An arginine on one helix of a LysR family transcriptional regulator from Pseudomonadota sits between two loops of our starting antibody Fv, with a tyrosine against its side and an aspartate facing its charge. Every structure and binding effect here is computed, not measured.

Target (possibly a single domain): MENDPRLSLRLHFDSLTFGRGKADLLQAIAEEGSISAAGRRLGMSYRRAWALVEEMNRHFRAPLVESARGGAGGGGAGLTDLGRAVLGEYRALESLVRGAPQLAALRDMLARK

Starting Fv: VH: EVQLQESGPSLVKPSQTLSLTCSVTGDSVTSNPWSWIRKFPGNKLEYMGYIFYNGRTYYHPSLKSRISITRDTSKNQYYLQLNSVTTEDTATYYCARYDGAYWGQGTSVTVSS VL: DIVLTQSPATLSVTPGDSVSLSCRASQSVDAYLHWYQQKSHESPRLLIKYSFIRVSGIPSRFSGSGSGTDFTLSINSVETEDFGMYFCQQTDGTLQTFGGGTKLEIK

The two are predicted to dock like this:
């Protein structure tokens, strides 16, 4: 079954780039309950997943991801209220684009067999 | 505070045109996409279509030949016109902001001879 | 069309019970799945957007989960004001659809 095109929306805020990769990581953390499990689900290394979390936590006015663990490695993790808000606003932007009639028009202009 | 209010007839005869108005306060009809949704007897919801903030529209394919959604920016209103109604169009009609966050109270429309 | 199948159709519970409502999509809708509550003679009220994000003002006893095709709305310790209809909605693309609803009623 054919779906709307895969959307990759990337926002540049001075020193922060926020796009689908970071949004998907936030969502996976919320669903999996750990950074390490979220990384595995998305096919990224634990080190990469942690780096993205640290980047986000540093660049927003408060952390987006919080941990309940007291040790190193992948323990419990979840989104803060700000993390859920950031993800929600990003998904809302995606939704506006995905609902735009212009996307259906572009799909109809593609060469397809 | 964003508020939506539907208005229009509660009874329409078969083959006539159903015309409804949504009055928006606390937001602009040009700042967001705006939707019409209806609920049939038996609690089935149908997404009818929407008007995008640039004025372009999308309509449910089953309604495409008979539906029109328009707006009047000077009155901050948008409209539903459904032509050639039958008893199967009997429903409660809602206007709503595209993101689903704000809905009107609904207006019950009966199509009957 | 993307068909959303909600189960069970009716759920009879006593206040204080915890419940889970299911919504299954006929194809992946990624995370673009939302939950609404509709009480008798009221308009729908958005509870959860994008699978799990609670709308401001919605009590924490409501939570959502899932992605792709299988989604769940959970209500921890049902309160008397929670009885009514619950609908899921998908917004993956221009053709948006609703599920058939689950009625939450007092036992």
């Amino acid at each position: 079954m054919e779906n709307d095109p895969r959307l990759s929306l990337r926002l540049h805020f001075d020193s922060l780039t926020f796009g689908r990769g970071k949004a998907d990581l936030l969502q996976a953390i919320a669903e999996e309950g750990s950074i390490s499990a979220a990384g595995r689900r998305l096919g990224m290394s634990y080190r990469r997943a942690w780096a993205l979390v640290e980047e986000m936590n540093r660049h927003f006015r408060a952390p987006l991801v919080e941990s309940a663990r007291g040790g190193a490695g992948g323990g419990g993790a979840g989104l803060t209220d700000l993390g859920r808000a950031v993800l929600g606003e990003y998904r809302a932007l995606e939704s506006l684009v995905r609902g735009a009639p212009q996307l259906a028009a572009l799909r109809d202009m593609l060469a397809r067999k | 505070e964003v508020q939506l209010q539907e208005s229009g007839p509660s009874l329409v005869k078969p083959s006539q045109t159903l015309s409804l108005t949504c009055s928006v306060t606390g937001d602009s009809v040009t700042s967001n996409p705006w939707s019409w949704i209806r609920k049939f007897p038996g609690n089935k919801l149908e997404y009818m279509g929407y008007i995008f903030y640039n004025g372009r529209t999308y309509y449910h394919p089953s309604l495409k030949s008979r539906i029109s959604i328009t707006r009047d920016t000077s009155k901050n209103q948008y409209y539903l016109q459904l032509n050639s109604v039958t008893t199967e169009d009997t429903a409660t009609y809602y206007c709503a902001r595209y993101d689903g966050a704000y809905w009107g109270q609904g207006t019950s429309v009966t199509v009957s001879s | 069309d993307i068909v959303l199948t909600q189960s069970p159709a009716t759920l009879s519970v006593t206040p204080g019970d915890s419940v889970s409502l299911s919504c299954r999509a006929s194809q992946s809708v990624d995370a673009y799945l939302h939950w609404y509550q509709q009480k008798s003679h009221e308009s729908p009220r958005l509870l959860i957007k994008y699978s799990f994000i609670r709308v401001s003002g919605i009590p924490s006893r409501f939570s959502g989960s899932g992605s792709g095709t299988d989604f769940t709305l959970s209500i921890n310790s049902v309160e008397t004001e929670d009885f009514g209809m619950y609908f899921c909605q998908q917004t993956d693309g221009t053709l948006q659809t609703f599920g058939g609803g689950t009625k939450l009623e007092i036992k």

H: and L: mark the heavy and light chains, each numbered sequentially. Unprefixed residues, like that arginine, Arg98, are the target's. Each trial modifies the reference, the best design so far.

## Trial 1: H:Y50F

How would the binder fare with H:Y50F?

Prediction: Likely worse than the reference. H:Tyr50, in CDR-H2, touches Gly99 and hydrogen-bonds to its backbone. Phenylalanine lacks the hydroxyl, a plausible cause, though the variant's pose is uncertain.

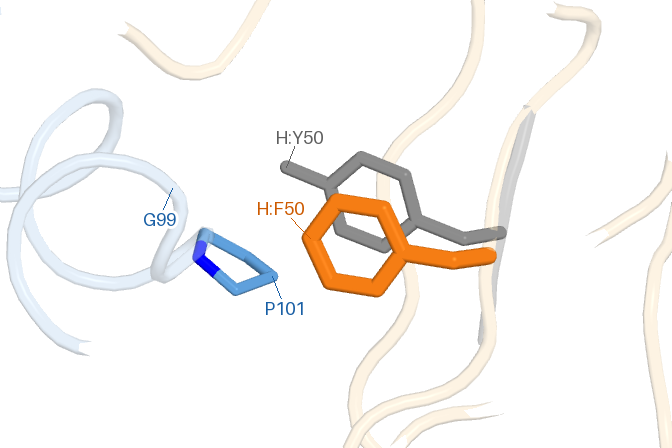
H:Y50F near Gly99 and Pro101, with the old side chain gray, the new one orange and target residues blue. These views use one predicted model apiece and draw its polar contacts as dashes; a bond that most other predictions lack is treated as absent in the text.

## Trial 2: L:D92E

Is the binder improved by L:D92E?

Prediction: It appears not; binding worsens. L:Asp92, in CDR-L3, forms the salt bridge with Arg98. Glutamate keeps the charge but reaches farther, perhaps fitting poorly; no reliable pose emerges to confirm this.

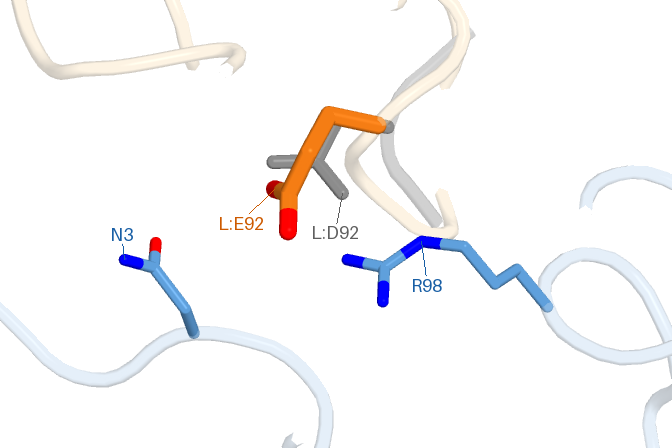
L:D92E laid onto the earlier pose, near Asn3 and Arg98.

## Trial 3: L:Y32F and L:D92Y

Would you expect L:Y32F with L:D92Y to loosen the binder's hold?

Prediction: No, it tightens. In CDR-L1, L:Phe32 gives up a hydrogen bond to Glu94 but keeps touching it and Arg98, adding Arg91 and Ser95. L:Tyr92 trades the salt bridge for packing and a backbone hydrogen bond with Arg98, while L:Thr94 leaves Gly99. Rings may suit arginine's long, flat side chain, but neither substitution can claim the gain alone. Both carry forward.

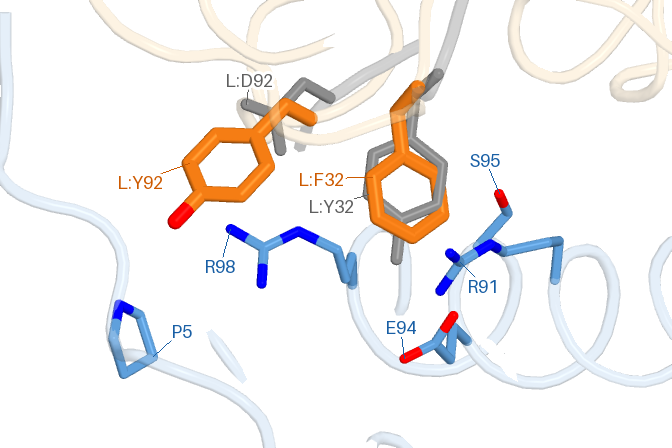
L:Y32F and L:D92Y with Arg91, Glu94, Ser95 and Arg98.

## Trial 4: L:T91R

Is this a worse binder after L:T91R?

Prediction: Yes, it binds worse. L:Thr91, in CDR-L3, only grazes Ser95. The variant has no dependable pose, but a bulky positive residue may be unwelcome so near Arg98.

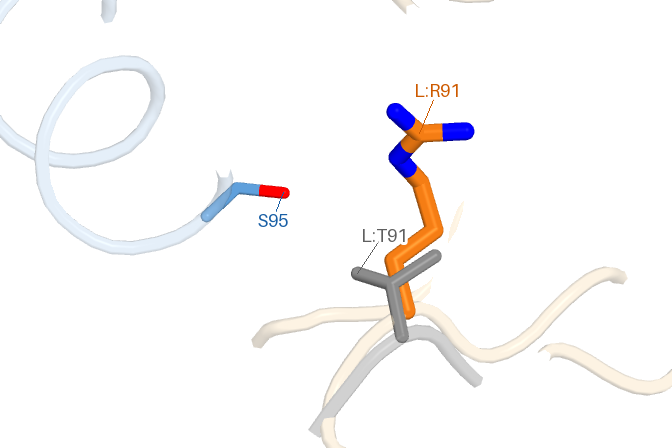
L:T91R beside Ser95.

## Trial 5: H:Y53F

How would a binder carrying H:Y53F compare?

Prediction: Likely better than the reference. Both rings rest against Leu96 from CDR-H2, so the contacts don't explain the gain. Shedding a hydroxyl may suit this greasy neighbor. The substitution stays.

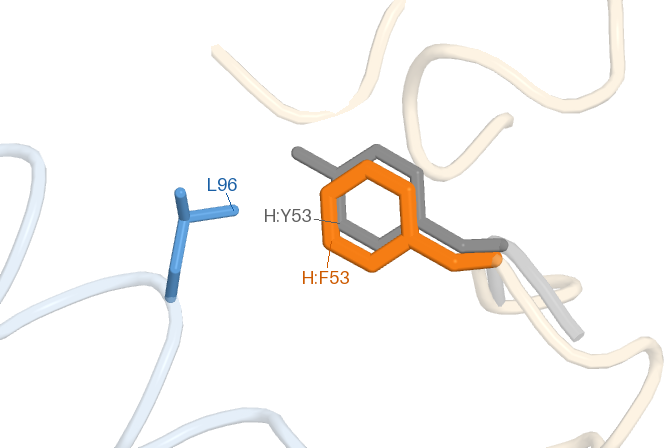
H:Y53F beside Leu96.

## Trial 6: H:Y98F and L:D30E

Do H:Y98F and L:D30E improve the binder?

Prediction: It appears so. H:Phe98, in CDR-H3, still meets Leu96, and L:Glu30, in CDR-L1, keeps the salt bridge to Arg20. A less polar ring or a longer acid could help, but the unchanged partners don't reveal which. Both join the reference.

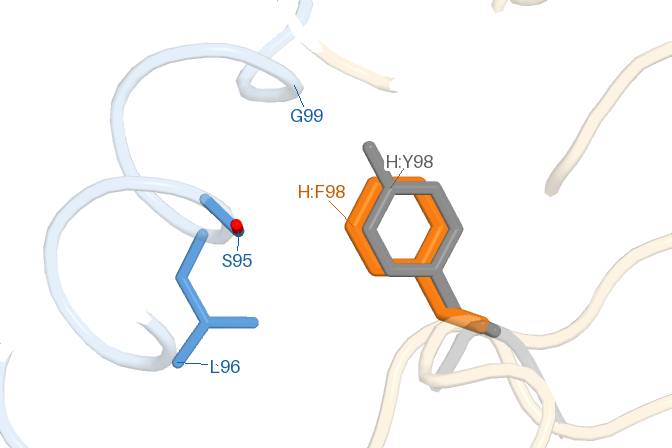
H:Y98F with Ser95, Leu96 and Gly99.

## Trial 7: H:F53L and H:F98W

Should H:F53L with H:F98W loosen the hold?

Prediction: Yes, it loosens. H:Leu53 loses steady contact with Leu96, while H:Trp98 keeps it and spreads onto Ser95 and Gly99. The leucine may be too short or the tryptophan too bulky.

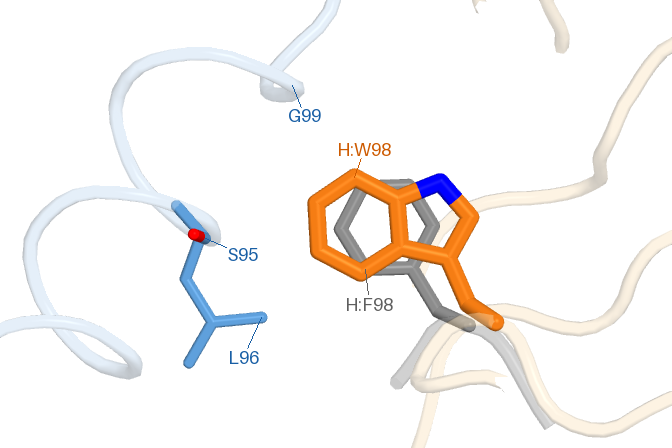
H:F98W with Ser95, Leu96 and Gly99.

## Trial 8: L:G93N and L:L95F

Is the binder worse after L:G93N and L:L95F?

Prediction: Yes, it binds worse. In CDR-L3, L:Asn93 leans on Asp4, which glycine only brushed, and L:Thr94 regains Gly99. Neither L:Leu95 nor L:Phe95 steadily touches the target. Added contact doesn't explain a loss; the loop may need glycine's flexibility.

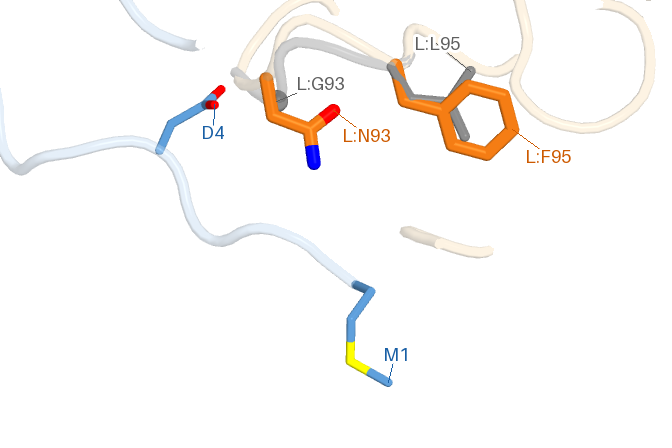
L:G93N and L:L95F, shown with Met1 and Asp4.

## Trial 9: H:F98D and L:S51M

How would the binder fare with H:F98D and L:S51M?

Prediction: Likely far worse than the reference. Aspartate replaces a ring against Leu96 with a charge. Methionine adds bulk in CDR-L2, where L:Ser51 skims Gln27 and Glu31. Either could hurt, and the pose is too uncertain to say more.

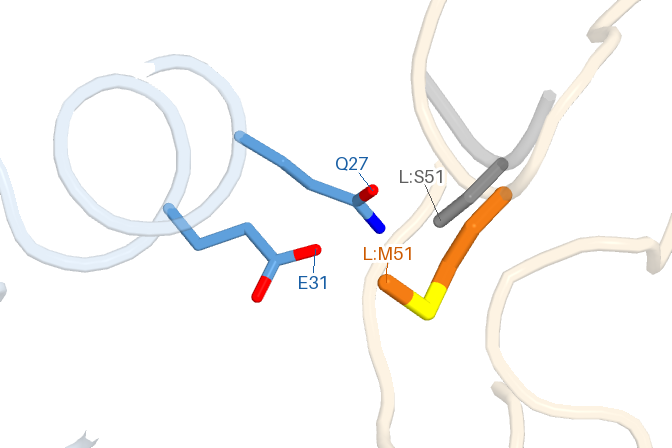
L:S51M near Gln27 and Glu31.

## Trial 10: L:F52Y

Does L:F52Y improve the binder?

Prediction: It appears not; binding worsens sharply. L:Phe52, in CDR-L2, nestles against Gln27, Ala30, Leu79 and Leu87. Tyrosine loses the leucines, although L:Tyr50 gains a backbone hydrogen bond to Gln27. The added hydroxyl probably fits this largely nonpolar patch badly.

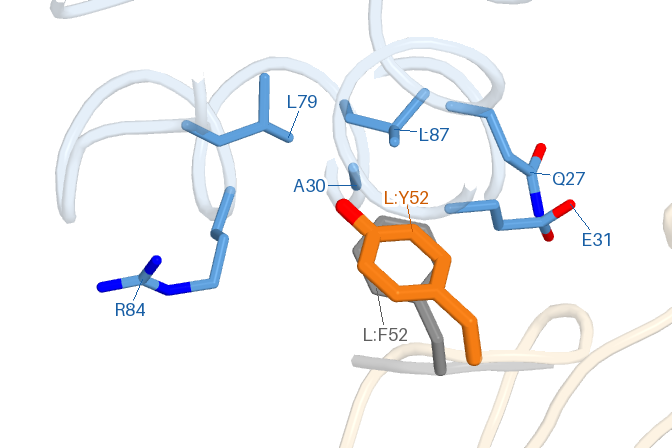
L:F52Y with Gln27, Ala30, Leu79 and Leu87.

## Trial 11: H:R56K and L:V55E

Would you expect H:R56K with L:V55E to weaken the hold?

Prediction: No, the hold is about the same. Lysine lies against Pro101 from CDR-H2 as arginine does, and neither L:Val55 nor L:Glu55, in CDR-L2, makes lasting target contact. The reference stands.

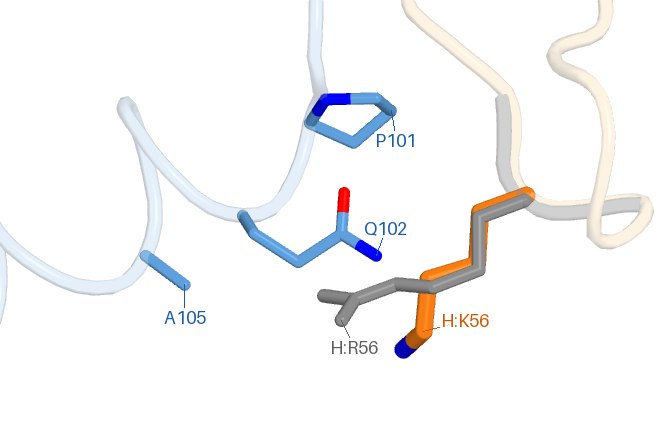
H:R56K near Pro101, Gln102 and Ala105.

## Trial 12: L:Y50L

Is this a worse binder after L:Y50L?

Prediction: Yes, it binds much worse. L:Tyr50, in CDR-L2, covers Arg91 and Ala92 and hydrogen-bonds to Ser95. Leucine touches only Gly88 and Arg91. L:Ile53 also loses Leu87, though L:Phe32 picks up Ser95. Tyrosine's breadth and hydroxyl may both matter.

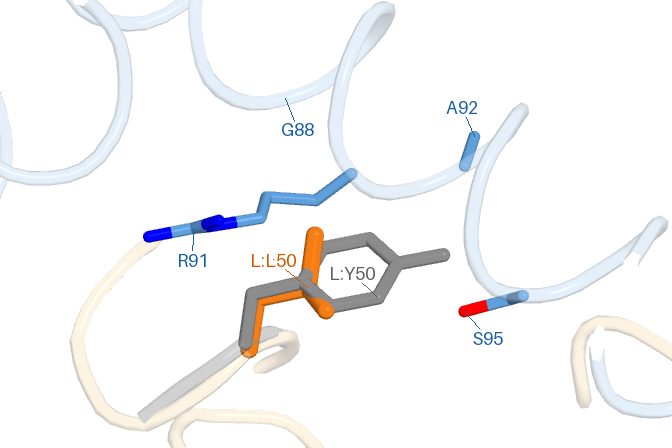
L:Y50L with Gly88, Arg91, Ala92 and Ser95.

## Trial 13: L:Y92E

How would a binder carrying L:Y92E compare?

Prediction: Likely worse than the reference. L:Tyr92 rests on Asp4 and Arg98, with a backbone hydrogen bond to the latter. Glutamate restores a salt bridge to Arg98 but brings like charge close to Asp4. That repulsion and the lost ring plausibly outweigh the bridge.

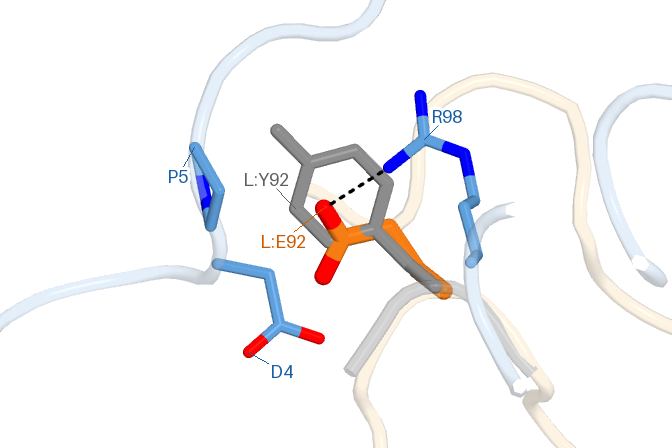
L:Y92E with Asp4, Pro5 and Arg98.

## Trial 14: L:T91D

Is the binder improved by L:T91D?

Prediction: It appears so. Threonine makes only glancing contact with Ser95 and Arg98, whereas L:Asp91 hydrogen-bonds to Ser95. Backbone-mediated hydrogen bonds also appear from L:Tyr50 to Gln27 and Arg91, and from framework L:Gly66 to Glu31. A short acceptor seems to suit this spot, where arginine fared poorly. The substitution is kept.

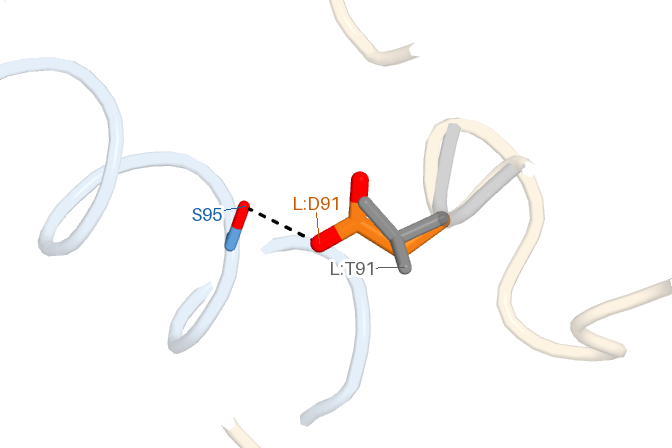
L:T91D beside Ser95.

## Trial 15: L:F52L

Should L:F52L loosen the hold?

Prediction: No, it is essentially unchanged. Leucine keeps Gln27 and Ala30 but loses Leu79 and Leu87, while L:Ser65 gains contact with Glu31. Tyrosine lost the same leucines, so its penalty more likely reflects its polarity or size. L:Phe52 remains.

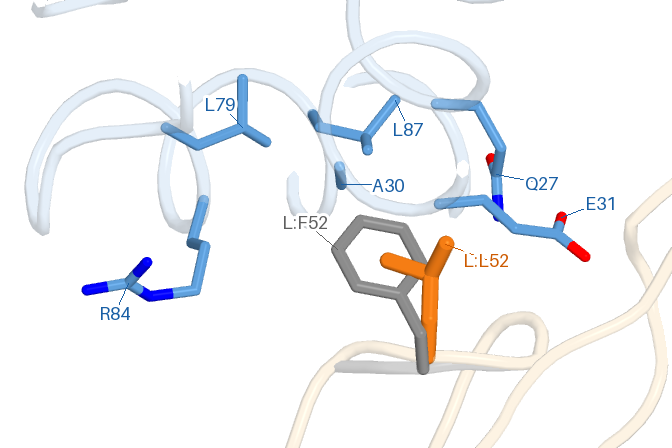
L:F52L with Gln27, Ala30, Leu79 and Leu87.

## Trial 16: L:Y50E

Is the binder worse after L:Y50E?

Prediction: Yes, it binds far worse. The substitution removes the tyrosine that links Gln27, Arg91, Ala92 and Ser95, and no trustworthy pose results. A negative charge near Arg91 apparently cannot replace the ring and hydroxyl.

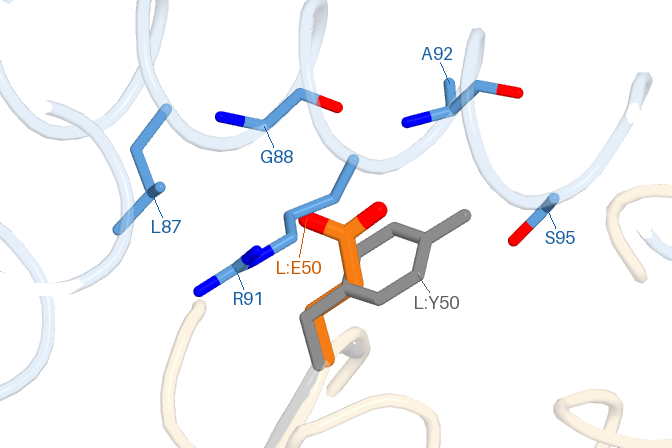
L:Y50E laid onto the earlier pose, near Arg91, Ala92 and Ser95.

## Trial 17: L:G93T and L:T94S

How would the binder fare with L:G93T and L:T94S?

Prediction: Likely worse than the reference. L:Thr93 presses on Asp4, which glycine hardly reached. L:Ser94 keeps threonine's hydrogen bond to the Arg98 backbone but loses those to Asp4 and Arg107. L:Tyr92 also leaves Asp4, and the L:Tyr50–Gln27 and L:Gly66–Glu31 bonds vanish. Either substitution might unsettle CDR-L3.

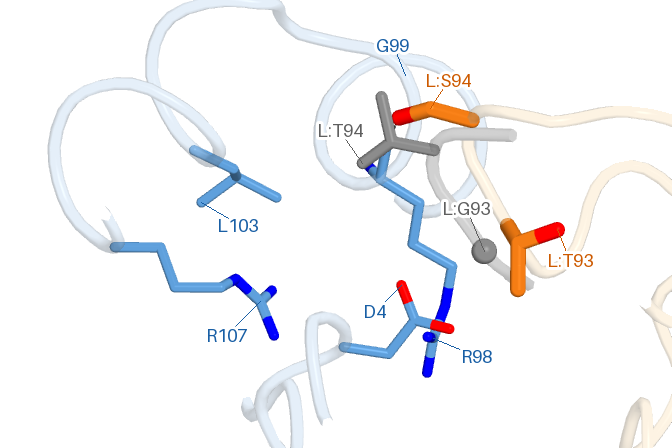
L:G93T and L:T94S with Asp4, Arg98 and Arg107.

## What this target wants

The best design comes from trial 14 and carries H:Y53F, H:Y98F, L:D30E, L:Y32F, L:T91D and L:D92Y. It is predicted to bind far better than the start, with a confidently modelled interface.

Final Fv: VH: EVQLQESGPSLVKPSQTLSLTCSVTGDSVTSNPWSWIRKFPGNKLEYMGYIFFNGRTYYHPSLKSRISITRDTSKNQYYLQLNSVTTEDTATYYCARFDGAYWGQGTSVTVSS VL: DIVLTQSPATLSVTPGDSVSLSCRASQSVEAFLHWYQQKSHESPRLLIKYSFIRVSGIPSRFSGSGSGTDFTLSINSVETEDFGMYFCQQDYGTLQTFGGGTKLEIK

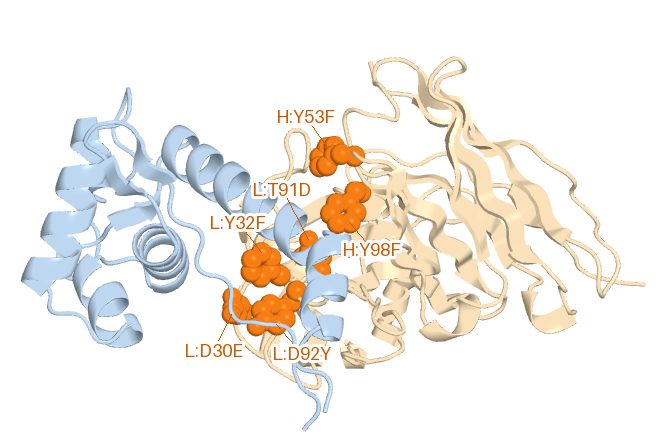
The final complex, target pale blue and binder pale orange, with side chains that differ from the start as orange spheres.

The predictions favor phenylalanines at H:53 and H:98 against Leu96, and a nonpolar residue, phenylalanine or leucine, at L:52 beside Gln27 and Ala30. They favor tyrosine where its hydroxyl has a partner: H:50 at the Gly99 backbone and L:50 at Ser95, which also suits a short acid at L:91.

Around Arg98 they favor the pairing of L:Phe32 and L:Tyr92, with L:Glu30 bridging to both Arg20 and Arg98 in the final model. Glycine at L:93 and threonine at L:94 look worth keeping, although they were only replaced in paired substitutions.

They argue against tyrosine at L:52, leucine or glutamate at L:50, arginine at L:91 and glutamate at L:92. On this surface, an opposite charge nearby is not enough to make a charged side chain the preferred choice.